# Swapping side chains on a minibinder for a Bacilli aspartyl protease

A lone phenylalanine sits in a loop of the target site, accompanied by acidic side chains and a stretch of strands. The target is an aspartyl protease from Bacilli, possibly a single domain of it, and the binder is an 83-residue miniprotein.

Target sequence: MKIQMINHLPIVTVGIKYNEKTKTFHNVLIDTGCSSTILDTDLSEEIGLFLDIENAITRQMYGIGGTEICIEQKVKNICFGKHQLKNFTMQLGDVRDAHGFDGIIGSDFLISNKLMIDFDHMVIRNR

Starting binder: MPKPKKLYSEKEITENMQELLKELKEEAEKKYKEGGVEAVIEMFERMDDDDLVINVVGSDEFLDQYKKIFKRGQKEIINLLQQ

Here is the predicted structure of the unmutated complex.
Amino acid sequence: MKIQMINHLPIVTVGIKYNEKTKTFHNVLIDTGCSSTILDTDLSEEIGLFLDIENAITRQMYGIGGTEICIEQKVKNICFGKHQLKNFTMQLGDVRDAHGFDGIIGSDFLISNKLMIDFDHMVIRNR
Amino acid sequence: MPKPKKLYSEKEITENMQELLKELKEEAEKKYKEGGVEAVIEMFERMDDDDLVINVVGSDEFLDQYKKIFKRGQKEIINLLQQ
Repeated sequence: MKIQMINHLPIVTVGIKYNEKTKTFHNVLIDTGCSSTILDTDLSEEIGLFLDIENAITRQMYGIGGTEICIEQKVKNICFGKHQLKNFTMQLGDVRDAHGFDGIIGSDFLISNKLMIDFDHMVIRNR
Repeated sequence: MPKPKKLYSEKEITENMQELLKELKEEAEKKYKEGGVEAVIEMFERMDDDDLVINVVGSDEFLDQYKKIFKRGQKEIINLLQQ
């Protein structure tokens, strides 16, 4: 994944595939200070990733801007670019409305996929 | 002086939302059997923003987020019933 520094923040554009639908998320923050990966709820619904009423839990997430309620659920067979995750516990949240991001890739994703942030080459790459 | 109604913390409401959404889905399933999707939509329309307000010690921002998630649950329930 190629990184663009926008307002001093590491932003990636990533294709996200769920089931047979793919959407490009253009404004995804890389945030190692976030333990959970979050996709914008409205954008996720465009690829059929909805609230899992039976299994999702709601959590208050605390950040610099205050608290937010996020939906946490296990998602089967989701792809972030070339990275396929078979049973990924992630969050849905109103991050576009709150922060202007289409998503936030947290440390959970980077660690699980053994990824490095390479600021010299401006990429997220495999170790 | 009248005894105040119990107030819930934001944490208590957040922790109970999953169960509330499951209960709503069960009620919607019953309404669907009685009168199809139109009966479910009517039930949800009667749950206006004032009916989604709860006795919580919290911010207006929390209440707005709570309402948004609850309405997303209603939408997904309708989608599931029509499959």

All structures and effects of sequence changes were inferred by computation, not measured. Each round made several swaps in the parent sequence, meaning the best design up to then. Residues belong to the binder unless identified as the target's.

## Round 1: T14W+I77L

The T14W+I77L mutant showed greatly diminished predicted binding. In the parent sequence, Thr14 in helix 1 lay against target Thr58, Arg59 and Gln60, while Ile77 in helix 4 met target Ile53. The mutant could not be placed reliably. Tryptophan may have been too bulky, though its effect was not isolated.

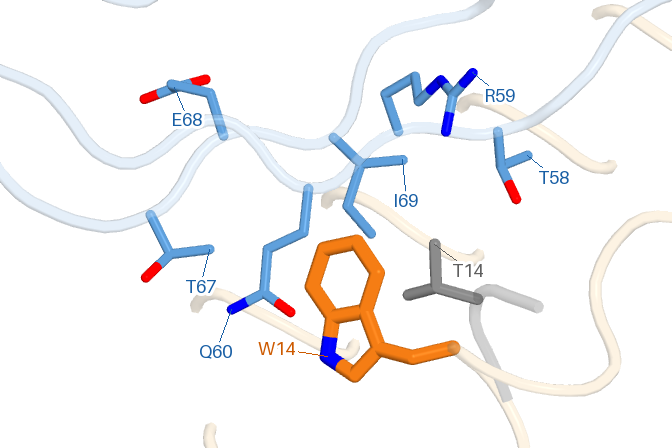
T14W, with the old side chain gray, the new one orange and target residues, including Thr58, Arg59 and Gln60, blue. Here and below, any dashes link polar atoms that lie close in one sampled model; only those that persist from model to model count as bonds in the text.

## Round 2: T14F+Y66K+I77D

With T14F+Y66K+I77D present, the binder's predicted hold loosened drastically. No dependable complex emerged. Besides enlarging position 14, the swaps put charges where Tyr66 had grazed target Ile69 and Ile77 had met target Ile53, plausibly a poor match for those hydrocarbon side chains.

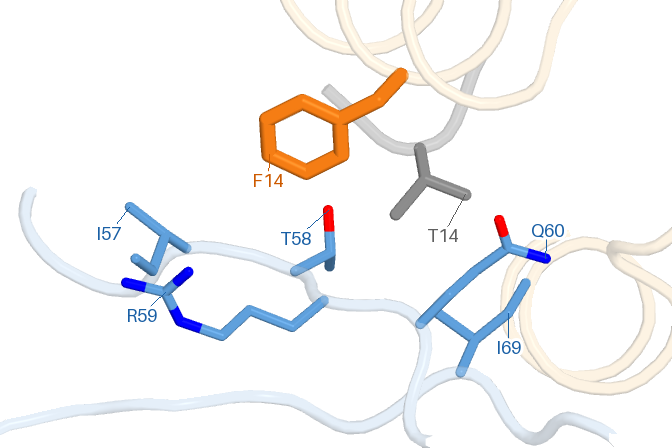
T14F laid onto the earlier pose, near target Thr58, Arg59 and Gln60.

## Round 3: K25R+N79R

What K25R+N79R did to predicted binding was strengthen it. Arg25 in helix 1 kept lysine's salt bridge to target Glu54, though not its packing against target Ile53. In helix 4, Arg79 reached target Phe50, whereas asparagine had lacked a steady partner. Arginine's long, flat-ended side chain suits aromatic rings, which may have outweighed Gln18 leaving target Ala56. Both swaps entered the parent sequence.

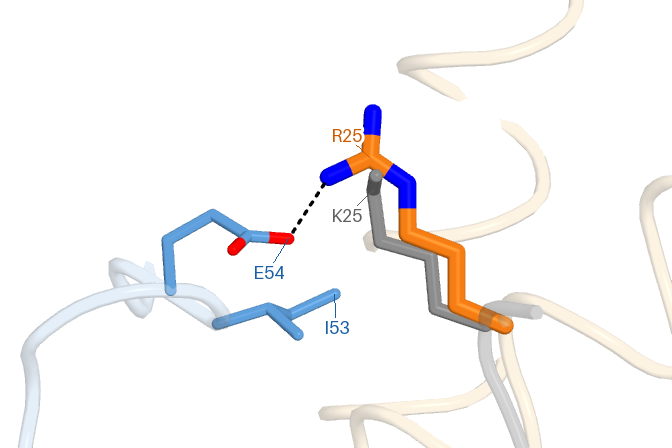
K25R beside target Ile53 and Glu54.

## Round 4: K68R+E76R

When K68R+E76R was modeled, the complex was destabilized. Lys68 in helix 4 had bridged target Asp94 and Asp97, but arginine paired only with the former. Arg76 retained glutamate's packing against target Phe50 and Ile53. The lost bridge is a possible cause, as is the charge reversal at 76.

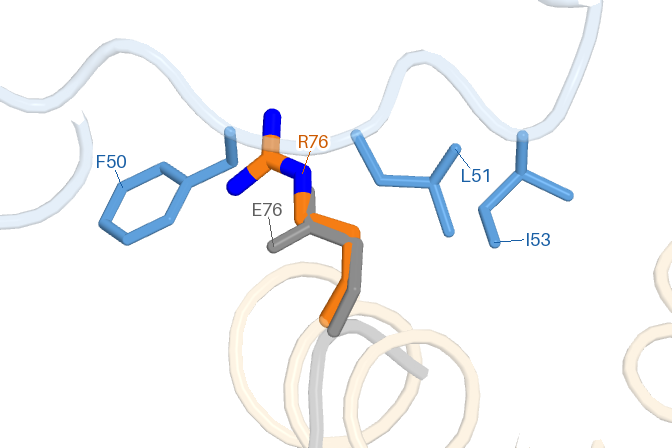
E76R beside target Phe50, Leu51 and Ile53.

## Round 5: F62T+Q65V

The thing to know about F62T+Q65V is that it weakened the predicted interaction. Gln65 in helix 4 had hydrogen-bonded to the target backbone at Thr67 and Ile69, which valine's side chain cannot do. In the preceding loop, the smaller Thr62 still met target Ile69 but lost target Gln60.

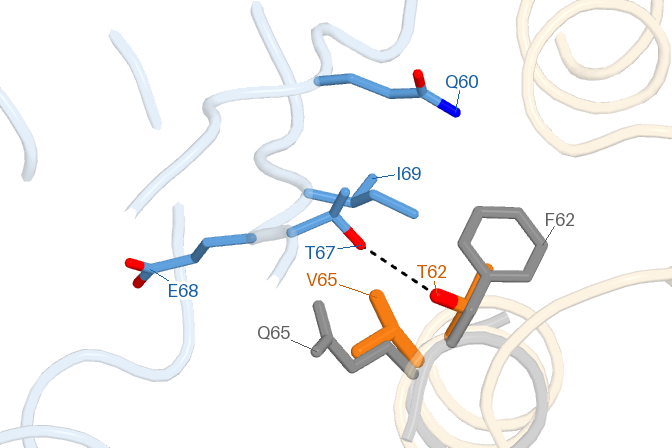
Q65V and F62T with target Gln60, Thr67, Glu68 and Ile69.

## Round 6: L7K+Q82E

In the L7K+Q82E mutant, predicted binding was roughly preserved. Neither loop position 7 nor position 82 in helix 4 steadily touched the target, before or after. The swaps were not kept.

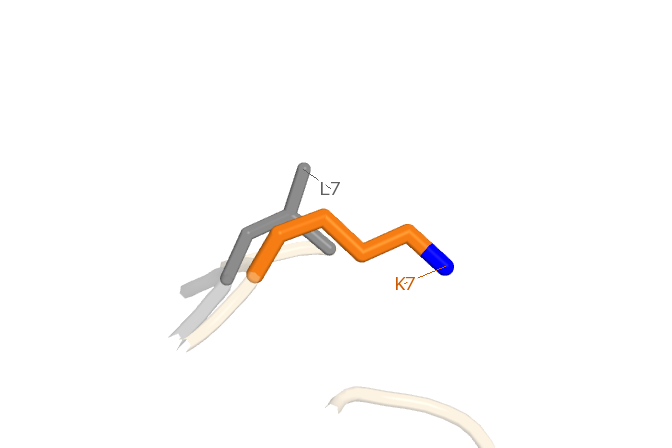
L7K, with no target residue close enough to draw.

## Round 7: I69S+R72V

Once I69S+R72V was present, the computed hold loosened sharply. In helix 4, Arg72 had formed salt bridges with target Asp42, Glu45 and Asp94, and the binder's Ile69 had rested on the target's Thr58 and Ile69. No reliable arrangement was found, probably because charge pairing and hydrophobic bulk were removed together.

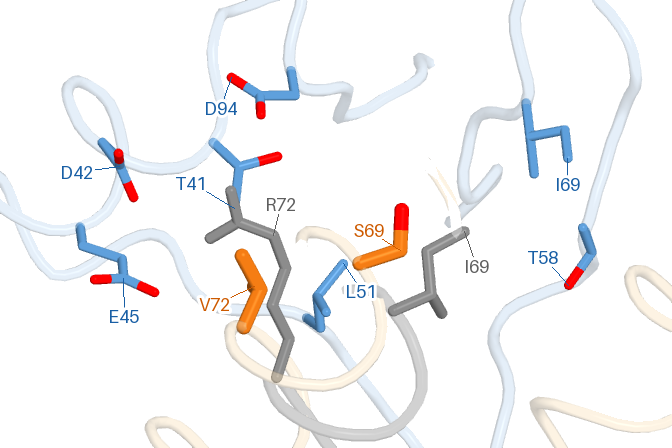
R72V and I69S with target residues including Asp42, Glu45, Ile69 and Asp94.

## Round 8: L21A+R25E+F62W

The effect of L21A+R25E+F62W was to weaken predicted binding severely. Glu25 faced target Glu54 with a like charge, suggesting repulsion in place of the salt bridge. Ala21 in helix 1 still touched target Ile53, and Trp62 kept target Ile69 while trading target Gln60 for Thr67. Thr14 also lost its contacts with target Thr58 and Arg59.

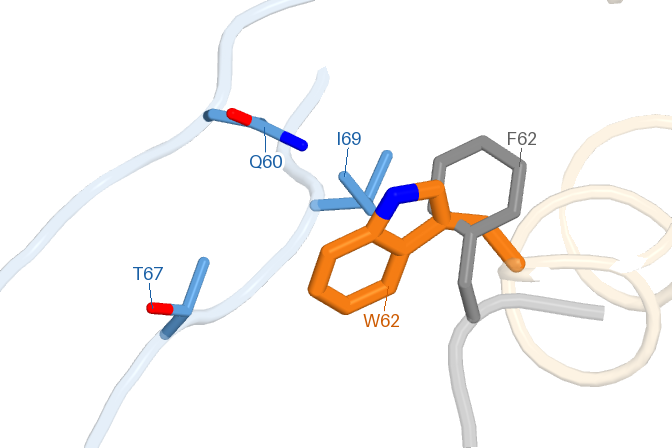
F62W near target Gln60, Thr67 and Ile69.

## Round 9: R25P+K68I

Modeling R25P+K68I gave a greatly destabilized complex. Neither new residue could replace the salt bridges to target Glu54, Asp94 and Asp97, and proline may have disrupted helix 1. This reading rests on chemistry, since the binder's placement was uncertain.

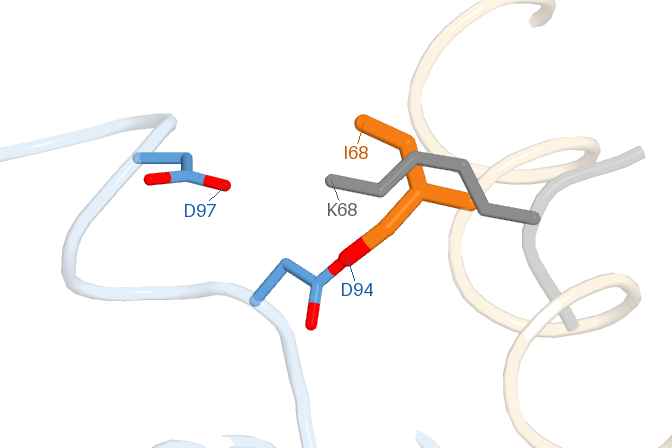
K68I near target Asp94 and Asp97.

## Round 10: T14N+K22R

The point about T14N+K22R is that it greatly weakened the modeled interaction. Asn14 exchanged threonine's packing on target Thr58 and Arg59 for target Ile57, and hydrogen-bonded to the target's Thr58 backbone. Further along helix 1, Arg22 lost lysine's contact with target Glu54 despite keeping the charge.

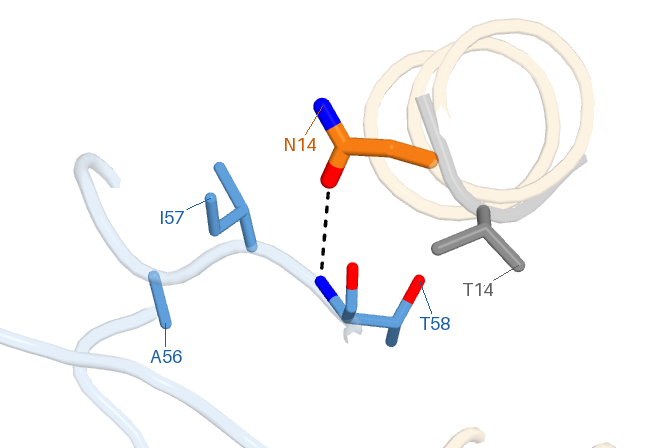
T14N with target Ala56, Ile57 and Thr58, the old binder laid onto the new pose.

## Round 11: E10K+M17A+I77V

The E10K+M17A+I77V mutant had much diminished predicted binding. In helix 1, Lys10 lost glutamate's hydrogen bond to target Gln60, and Ala17 hardly reached target Thr58, where methionine had packed. Position 77 only skimmed target Ile53 either way, making the helix 1 losses likelier causes.

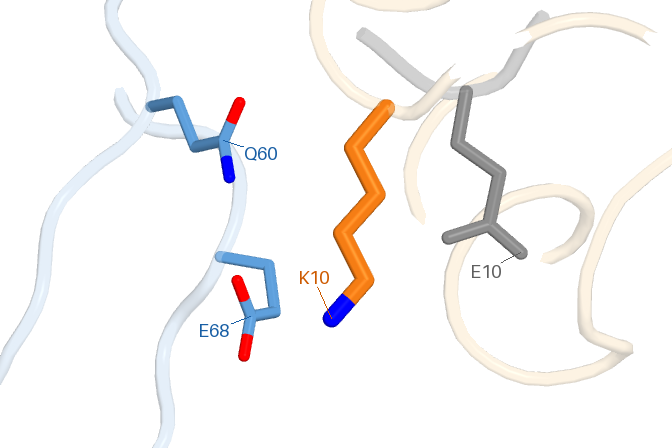
E10K with target Gln60 and Glu68, the old binder laid onto the new pose.

## Round 12: K22N+Q65G

With K22N+Q65G in place, the predicted hold loosened. The shorter Asn22 only brushed target Glu54, and Gly65 gave up the hydrogen bonds to the target's Thr67 and Ile69 backbone. Glycine may also have made helix 4 more flexible, and nearby Lys68 lost target Asp97.

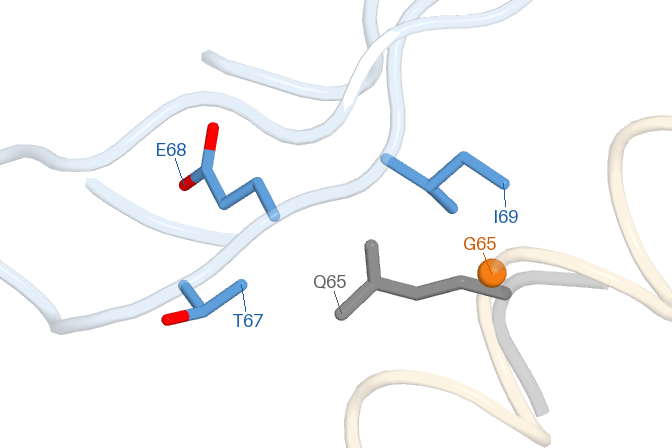
Q65G beside target Thr67, Glu68 and Ile69.

## Round 13: Y66F+K68R

What Y66F+K68R did to computed binding was weaken it. Position 66 scarcely met target Ile69, with or without its hydroxyl. Arg68 again kept target Asp94 but missed target Asp97, suggesting that lysine fitted this acidic pair better.

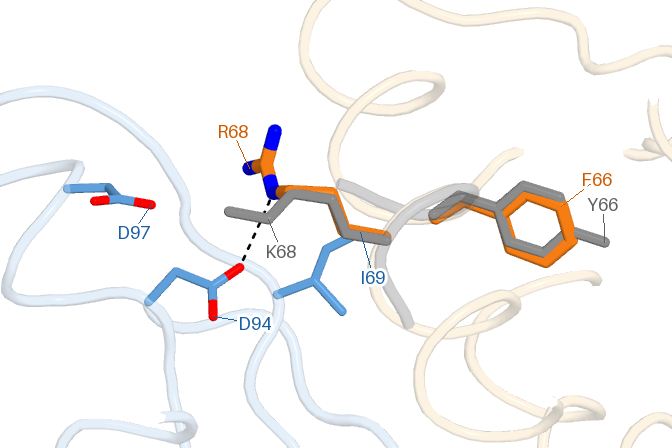
K68R and Y66F with target Ile69, Asp94 and Asp97.

## Round 14: L21Y+R25I

When L21Y+R25I was modeled, the complex became less stable. Leu21 had packed against target Ile53, which the larger tyrosine merely grazed. Ile25 picked up that contact but surrendered the salt bridge to target Glu54, apparently a poor exchange.

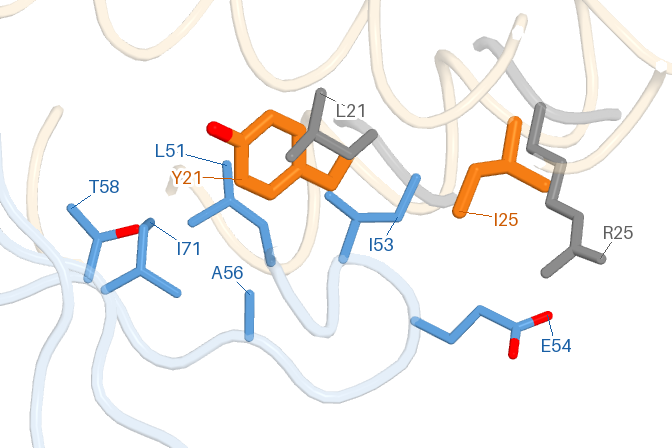
L21Y and R25I with target residues including Ile53, Glu54 and Ile71.

## Round 15: K22H+R79L

The thing to note about K22H+R79L is that it markedly weakened the predicted interaction. His22 lost lysine's contact with target Glu54, while Leu79 still lay against target Phe50. Removing positive charges from a binder facing an acidic site may have contributed.

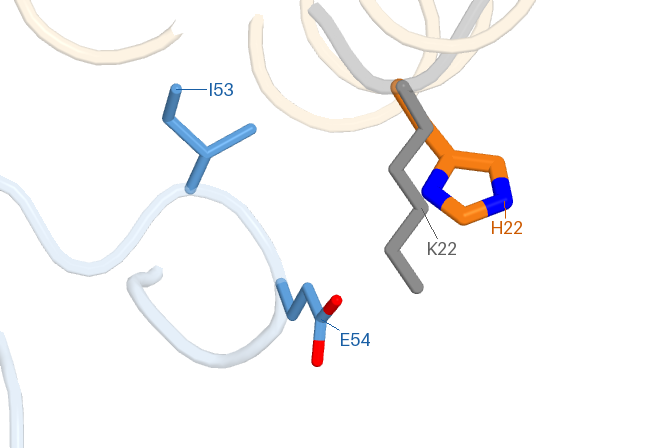
K22H near target Ile53 and Glu54.

## Round 16: K3P+D49L

In the K3P+D49L mutant, predicted binding was enhanced. Neither loop position 3 nor position 49 in helix 3 had a steady target partner, before or after. Elsewhere, Gln18 regained target Ala56 and Arg25 settled against target Ile53, but the contacts do not explain how the swaps helped. Both joined the parent sequence.

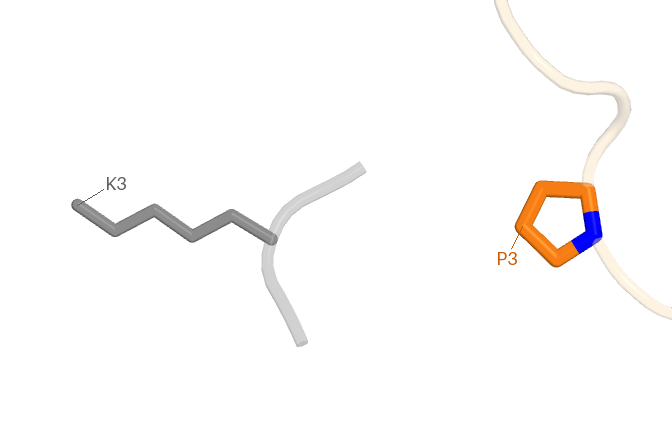
K3P, the old binder laid onto the new pose, with no target residue close enough to draw.

## Round 17: R25A+R79N

With R25A+R79N present, the modeled hold slackened. Ala25 lost both target Ile53 and Glu54, and Asn79 hardly reached target Phe50. Shortening the arginines thus removed their contacts, consistent with round 3, although their contributions remained unseparated.

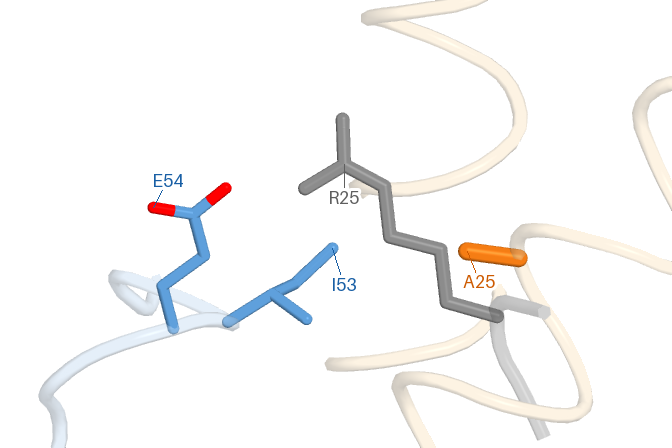
R25A near target Ile53 and Glu54.

## Round 18: K68H+R79L

What K68H+R79L did to predicted binding was weaken it greatly. His68 hydrogen-bonded to target Asp94 but lacked lysine's salt bridges, as expected of a mostly neutral side chain. Leu79 again retained target Phe50, so lost charge may have mattered. Helix 1 contacts also shifted, with Thr14 leaving target Thr58.

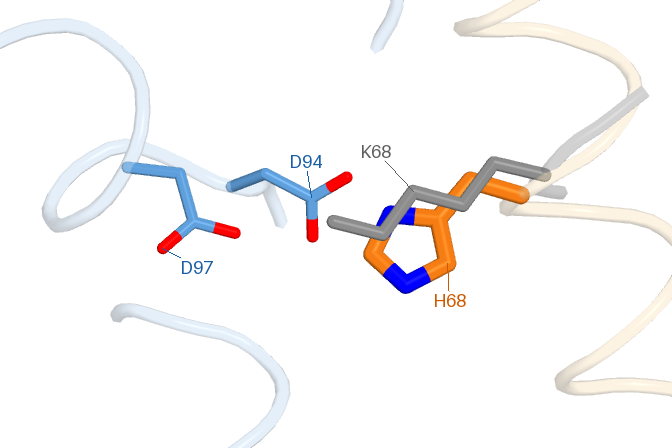
K68H beside target Asp94 and Asp97.

## Round 19: E27K+D51E+L63F

When E27K+D51E+L63F was modeled, the complex was stabilized. These positions, in helices 1, 3 and 4 respectively, made no steady target contact in either version. Glu10 moved its hydrogen bond to the backbone of target Gln60, and Thr14 shifted its packing from target Thr58 to Ile57. The benefit was presumably indirect, and the contacts leave it unexplained. All three swaps were kept.

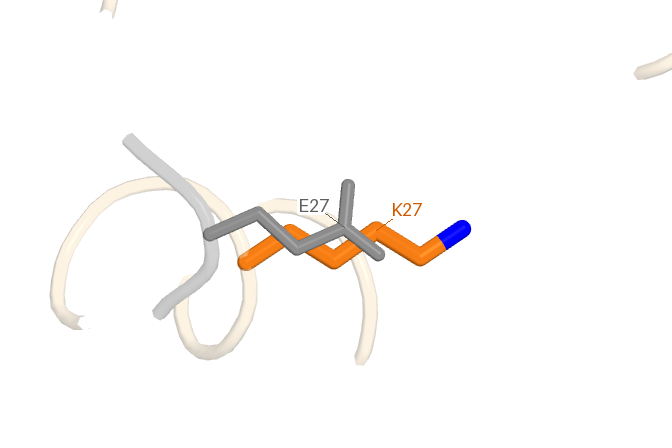
E27K, with no target residue close enough to draw.

## The resulting design: K3P+K25R+E27K+D49L+D51E+L63F+N79R

Round 19 gave the best design overall, with a confidently modeled interface and far better predicted binding than the start.

Final binder: MPPPKKLYSEKEITENMQELLKELREKAEKKYKEGGVEAVIEMFERMDLDELVINVVGSDEFFDQYKKIFKRGQKEIIRLLQQ

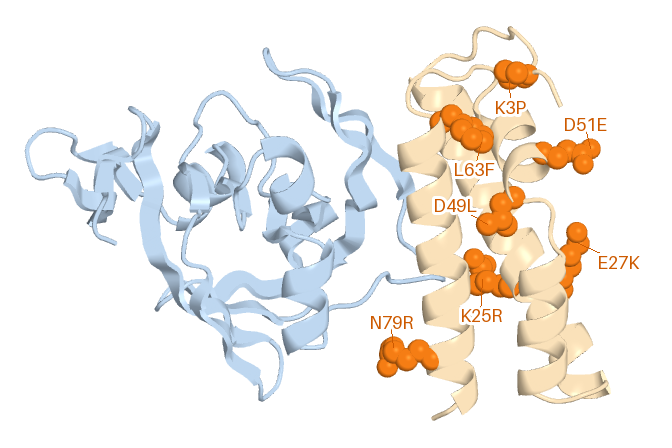
The final complex, with the target pale blue, the binder pale orange and side chains that differ from the start as orange spheres.

## What this target wants from a binder

The predictions favored positive charge opposite the target's acids. Lys68 paired with target Asp94 and Asp97, Arg72 with target Asp42, Glu45 and Asp94, and Lys75 with target Glu45. Arginine was also favored at 79, against target Phe50, and at 25. In the final model, Arg25 packed against target Ile53 and Glu54 and hydrogen-bonded to the former's backbone, in place of its earlier salt bridge.

Along the target's strands, the models favored Glu10, a compact Thr14 and Gln65 for hydrogen bonds to the backbone. Hydrophobic or aromatic side chains suited the neighboring surface: Met17, Phe62, Tyr66 and Ile69 together covered target Thr58, Ile69 and Ile71, while Ile77 met target Ile53.

The predictions disfavored variants with bulky rings at 14, an acid or proline at 25, replacements for Lys22, Gln65 or Lys68, or a neutral residue at 72 or 79. Because every swap was tried alongside others, these preferences are inferences from combinations. Some gains came from positions with no steady target contact, so those are worth exploring too.